The target is a STAS/SEC14 domain-containing protein from Paenibacillaceae. The site we are looking at is a largely helical surface with adjoining loops, where hydrophobic and charged side chains mingle.

Here is the target's sequence: MFKIEYFPAKNRVVCTVESITMDEVSSYQKEYTEAMKKVKPGFTGLTDLSKGKLFTQEVAVALAPLGEMSVEKGLTKWAYYTGSAVSKMQMKRMFGDIVVSFEKLEDAEAYLNS

And here is our starting binder, an antibody Fv: VH: QVQLQESGPGLVKPSETLSLTCTVSGFPIKFYYIHWVRQAPGKGLEWLGVIQASGKANYNTPFTSRLTISVDTSKNQFSLKLSSVTAADTAVYYCARGFGLVISHWGQGTLVTVSS VL: EIVLTQSPDFQSVTPKEKVTITCRASQSVGLALHWYQQKPDQSPKLLIKHATTLQSGIPSRFSGSGSGTDFTLTINSLEAEDAATYYCQQGLETPVTFGQGTKLEIK

The site includes a helix running through target Gln57 to Val71, the stretch from Leu75 to Lys77, and the region from Lys92 to Ile98. Antibody residues are marked HC for heavy chain or LC for light chain, and each chain is numbered sequentially, not by an antibody scheme. Every structure and binding outcome here is predicted, and none has been measured.

We begin with HC R97E. In the starting antibody, this CDR-H3 arginine forms a salt bridge with target Glu68. Computed binding goes down sharply, and the complex can no longer be modelled reliably. Reversing the charge probably turns an attraction into a repulsion.

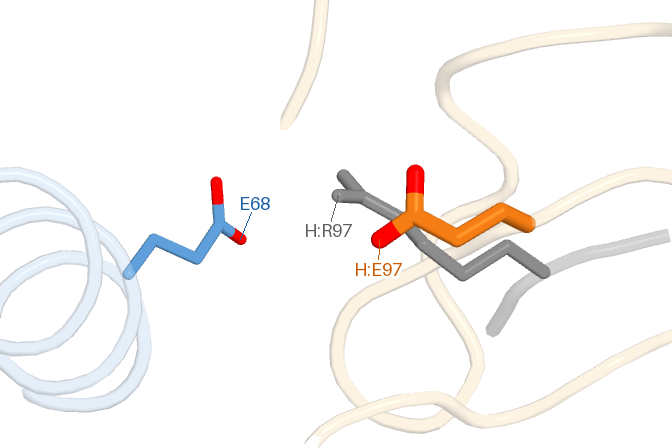
HC R97E beside target Glu68, with the old side chain in gray, the new one in orange and the target residue in blue. Each close-up shows one of several predicted models, with close polar atoms joined by dashes; the text goes by what most predictions agree on, which may be fewer bonds.

Next is HC F31L, in CDR-H1, where the phenylalanine rests against target Val71, Leu75 and Thr76. This design is a much poorer predicted binder, with no dependable placement on the target. Leucine is hydrophobic too, so the loss may reflect the ring's size and flat shape.

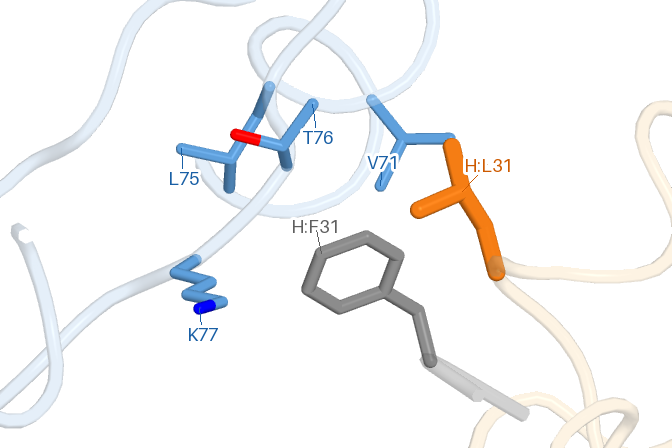
HC F31L with target Val71, Leu75, Thr76 and Lys77.

LC L31E replaces a CDR-L1 leucine that touches target Glu58 and Val61. The mutation is computed to be strongly unfavorable, and no clear binding arrangement emerges. A carboxylate likely sits badly between another acid and a hydrophobic side chain.

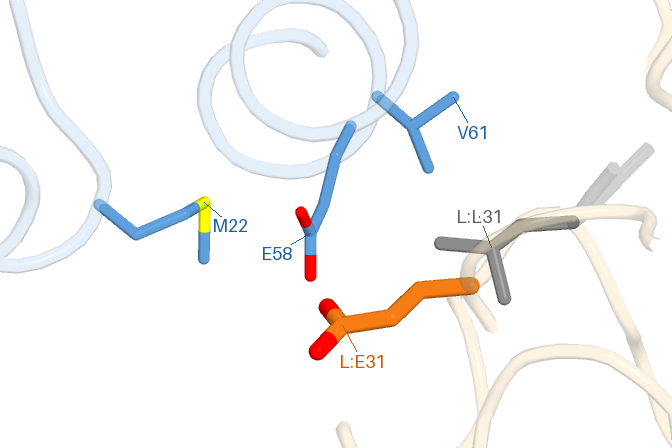
LC L31E with target Met22, Glu58 and Val61.

HC F31M returns to the ring lying against target Val71, Leu75 and Thr76. Computed binding drops steeply, leaving the antibody's position uncertain. Methionine can bend to fit a surface, but that apparently does not replace a broad, rigid face.

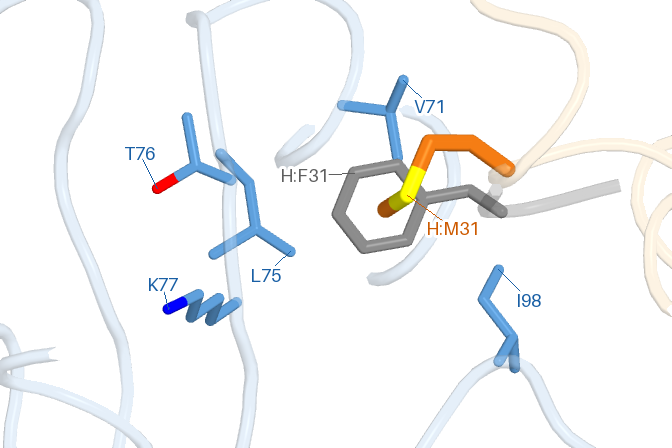
HC F31M among target Val71, Leu75, Thr76 and Ile98.

Now we pair HC F31V, at that same patch, with LC V29F, where the valine only grazes target Gln57. The pair is computed to be highly unfavorable and yields no trustworthy complex. Losing the HC ring again is a plausible cause, though we cannot separate the two mutations.

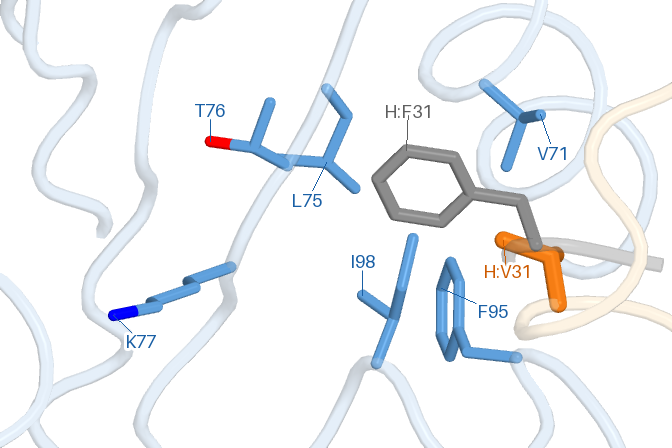
HC F31V with target Val71, Leu75, Thr76 and their neighbors.

Still working from the starting antibody, we come to HC G100L. This CDR-H3 glycine makes no consistent contact with the target. The design is a better predicted binder and becomes the best design so far. The leucine meets target Phe95, and the antibody shifts: HC Gln52 now hydrogen-bonds to the backbone of target Asp97, HC Ser54 also bonds to that aspartate, and LC Leu31 and LC His50 leave target Val61. Added hydrophobic burial probably helps, perhaps along with the new hydrogen bonds.

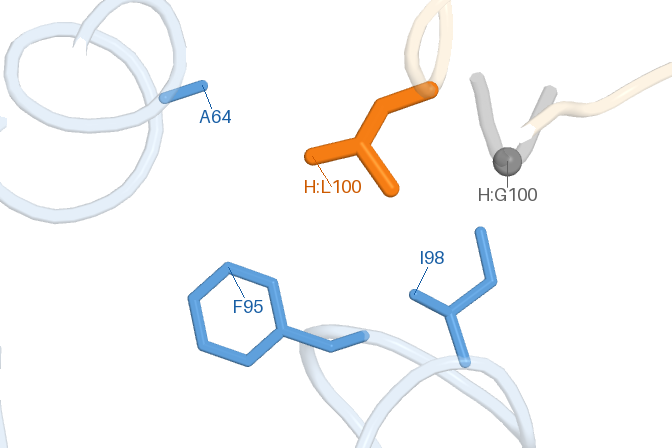
HC G100L with target Ala64, Phe95 and Ile98.

On that background come HC K56E and LC K49T. The HC lysine, in CDR-H2, brushes target Gly96 and Asp97, while the LC lysine, in the framework, forms a salt bridge with target Glu68. Computed binding goes up, and both mutations are carried forward. HC Glu56 makes a salt bridge with target Lys92, although it also lies near the negative Asp97, and LC Thr49 has no lasting target contact. One salt bridge is traded for another, so the contacts do not tell us which mutation helps.

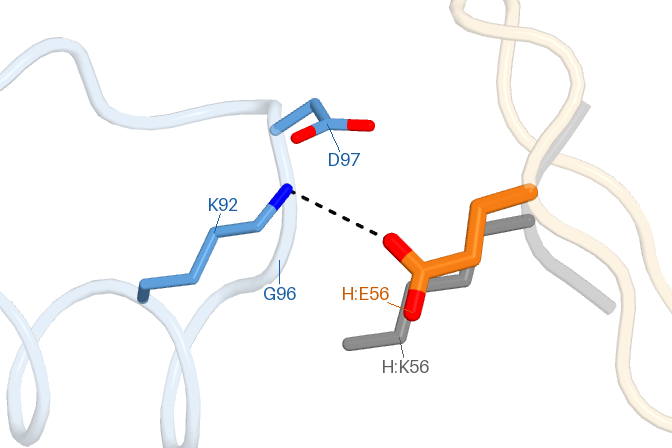
HC K56E with target Lys92, Gly96 and Asp97.

HC F99Y adds a hydroxyl to a CDR-H3 ring lying over target Ala64, Gly67 and Glu68. Computed binding is essentially unchanged, so phenylalanine stays. Tyrosine covers the same residues, suggesting that the ring does the work.

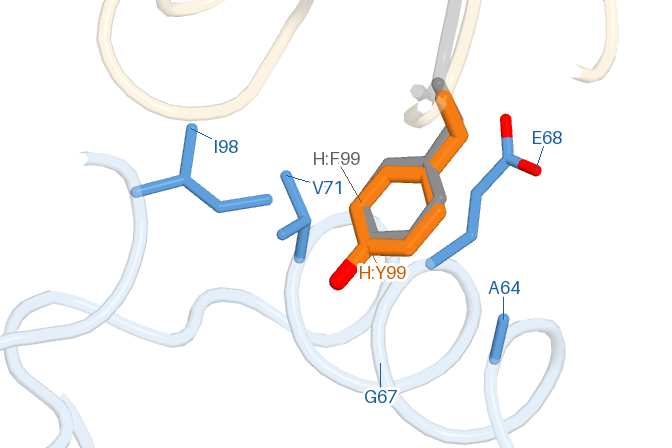
HC F99Y with target Ala64, Gly67, Glu68 and their neighbors.

The next design combines HC Q52S and HC F99R. The glutamine touches target Gly96 and bonds to the Asp97 backbone, while the phenylalanine covers the helix around target Gly67. This is a far poorer predicted binder. The serine still hydrogen-bonds to target Asp97, and HC Tyr32 gains a bond to target Glu68, but the arginine only skims Glu68 and Ile98. Lost ring packing may be the main cost, though neither mutation is tested alone.

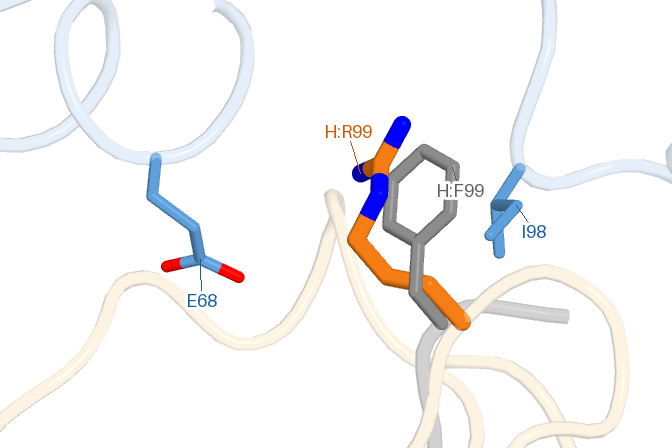
HC F99R near target Glu68 and Ile98, with the earlier binder superimposed on the new pose.

LC G30F puts a ring in CDR-L1, where the glycine has no regular contact with the target. It is computed to be favorable and joins the best design so far. The phenylalanine lies against target Gln57 and Glu58, while HC Pro28 loses touch with target Val71. Even polar side chains have nonpolar stems, and covering those may explain the gain.

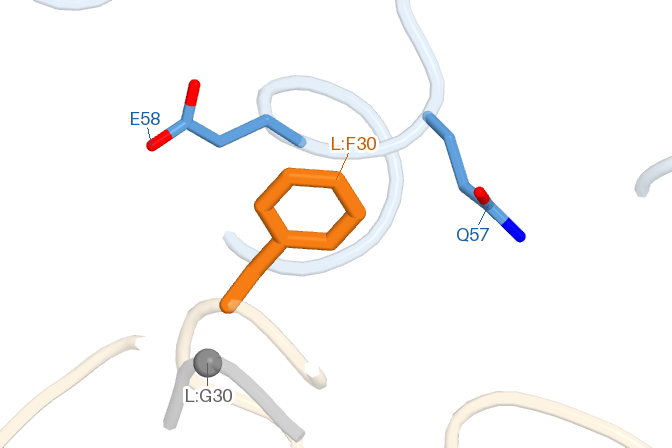
LC G30F with target Gln57 and Glu58.

Now consider HC E56D with LC F30R. At this point the HC glutamate sits near target Asp97 without its bridge to Lys92, and the LC ring covers target Gln57 and Glu58. Computed binding falls a long way. HC Asp56 remains near the like charge, while LC Arg30 forms a salt bridge with target Glu58 but leaves Gln57. The bridge may be a poor exchange for the ring, although the shorter acid could also contribute.

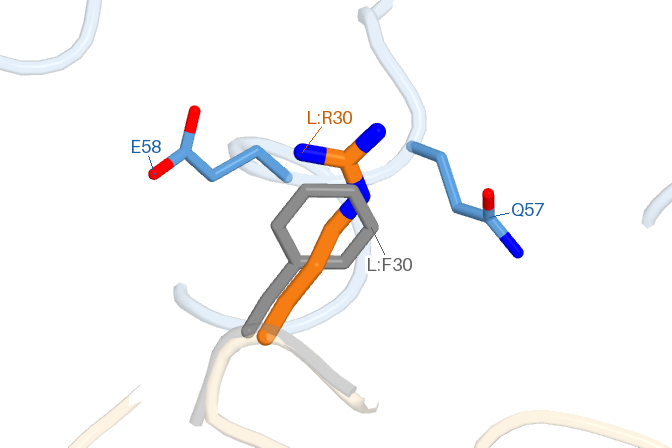
LC F30R with target Gln57 and Glu58.

LC F30K changes only that ring over target Gln57 and Glu58. The result is a poorer predicted binder. Lysine touches Glu58 without forming a salt bridge and misses Gln57, while LC His50 gains contact with target Val61, including a backbone hydrogen bond. Despite its acid, this patch seems to prefer an aromatic face to a positive charge.

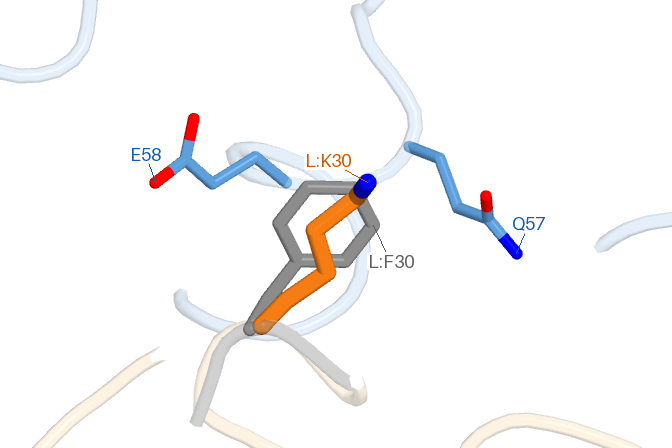
LC F30K beside target Gln57 and Glu58.

HC K30I and HC F99L come together. The CDR-H1 lysine hydrogen-bonds to the backbone of target Thr76, and the phenylalanine rests on target Gly67 and Glu68. The combination is computed to be very unfavorable. Isoleucine loses the hydrogen bond and scarcely reaches target Ile98, whereas leucine keeps the ring's partners. The cost could come from the missing bond, a less snug fit on the helix, or both.

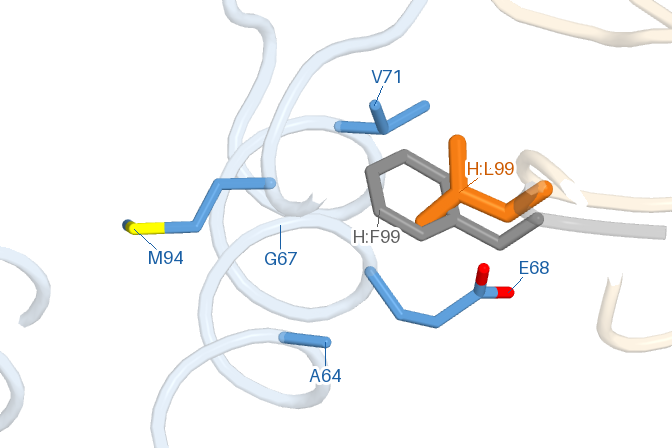
HC F99L with target Ala64, Gly67, Glu68 and Val71.

Another pair is HC Y32N and HC F99K, replacing a tyrosine against target Val71 and the phenylalanine over target Gly67 and Glu68. Computed binding goes down severely, and the model is too uncertain to assign contacts. Swapping both rings for polar side chains probably strips away much of the packing along this helix.

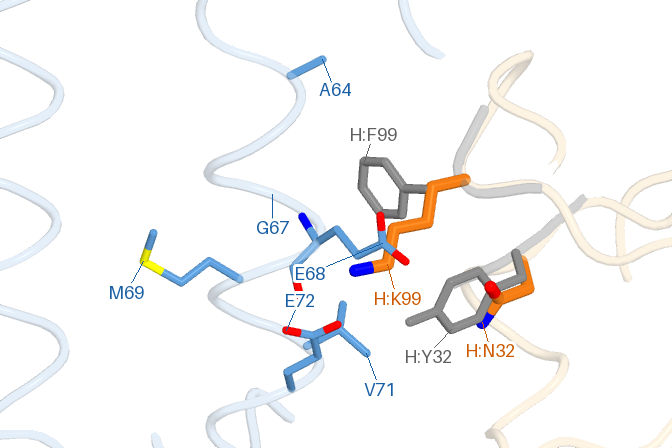
HC Y32N and HC F99K with target Gly67, Glu68, Val71 and their neighbors.

HC F99Y now appears again, this time with LC Phe30 present and the original ring touching target Gly67 and Glu68. It is computed to be about neutral and is not kept. Tyrosine preserves those contacts, so either ring seems to suit the flat spot that a glycine leaves on a helix.

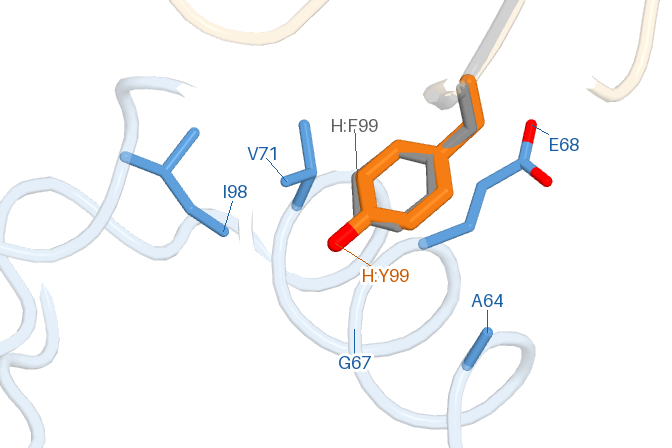
HC F99Y beside target Gly67, Glu68, Val71 and Ile98.

HC F31H alters the phenylalanine that now contacts target Ile98 as well as Val71, Leu75 and Thr76. Computed binding goes down. Histidine keeps Val71 and Ile98 and hydrogen-bonds to the Leu75 backbone, but gives up packing against Leu75 and Thr76. A smaller, more polar ring appears to fill this patch only partly.

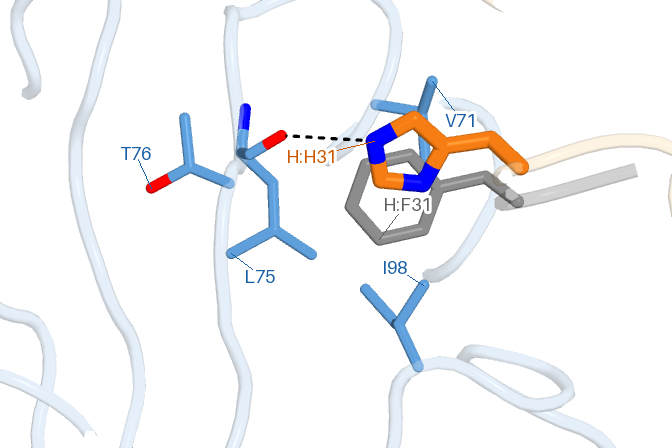
HC F31H with target Val71, Leu75, Thr76 and Ile98.

HC E56R reverses the charge of the glutamate near target Asp97. The design is a comparable predicted binder, so glutamate remains. Arginine forms a salt bridge with Asp97, and HC Gln52 gains a hydrogen bond to the target Ile98 backbone. These contacts do not explain the lack of change, but the result suggests that a negative charge here is not essential.

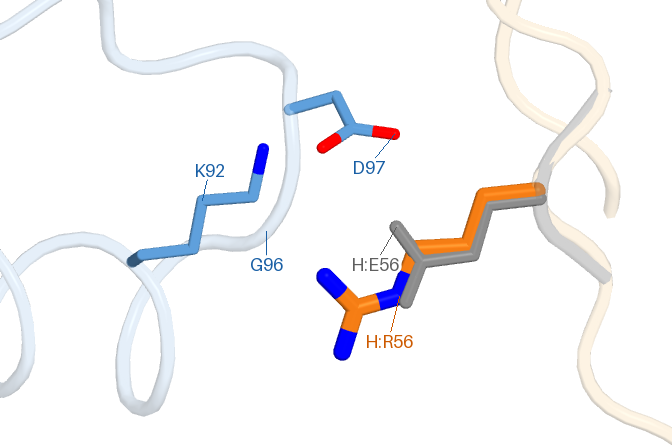
HC E56R with target Lys92, Gly96 and Asp97.

HC S54W replaces the CDR-H2 serine that hydrogen-bonds to target Asp97. This mutation is computed to be unfavorable. Tryptophan makes only glancing contact with the aspartate, and HC Glu56 is no longer close to it. Any relief from repulsion is probably outweighed by the lost hydrogen bond or the added bulk.

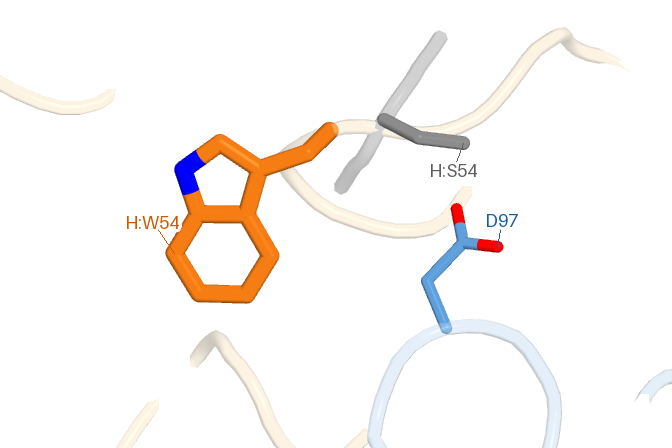
HC S54W beside target Asp97.

The best design overall therefore carries HC G100L, HC K56E, LC K49T and LC G30F. It is a far better predicted binder than the starting antibody, and its interface is modelled with confidence.

Here is its sequence: VH: QVQLQESGPGLVKPSETLSLTCTVSGFPIKFYYIHWVRQAPGKGLEWLGVIQASGEANYNTPFTSRLTISVDTSKNQFSLKLSSVTAADTAVYYCARGFLLVISHWGQGTLVTVSS VL: EIVLTQSPDFQSVTPKEKVTITCRASQSVFLALHWYQQKPDQSPKLLITHATTLQSGIPSRFSGSGSGTDFTLTINSLEAEDAATYYCQQGLETPVTFGQGTKLEIK

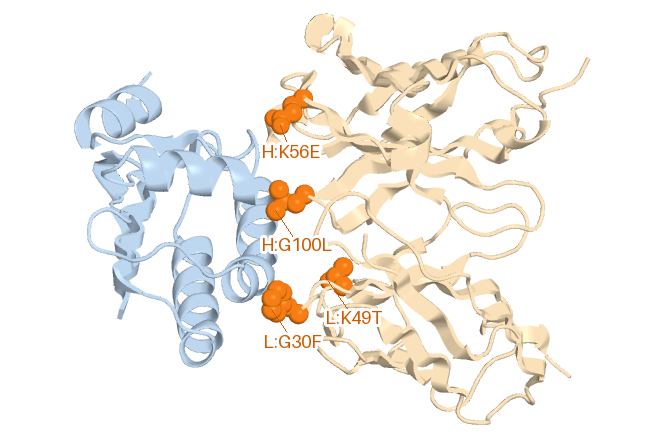
The whole final complex, with the target in pale blue, the binder in pale orange and side chains that differ from the start as orange spheres.

So what does this target want? The predictions favor broad nonpolar contacts: phenylalanine at HC 31 against target Val71, Leu75, Thr76 and Ile98, and phenylalanine or tyrosine at HC 99 over target Gly67 and Glu68. They also favor filling out two glycine positions, with leucine at HC 100 reaching target Phe95 and Ile98, and phenylalanine at LC 30 covering target Gln57 and Glu58.

Around that packing, they favor HC Arg97 paired with target Glu68 and a small hydrogen-bonding side chain at HC 54 for target Asp97. The best design also retains HC Lys30 and HC Gln52 bonding to the target backbone, and HC Tyr32 against target Val71, although none is tested alone. HC 56 accepts either glutamate or arginine.

The predictions argue against acids at HC 97 or LC 31, tryptophan at HC 54, and trading the interface phenylalanines for aliphatic or charged side chains. In these models, a new salt bridge or hydrogen bond is no assurance of making up for a well-placed ring.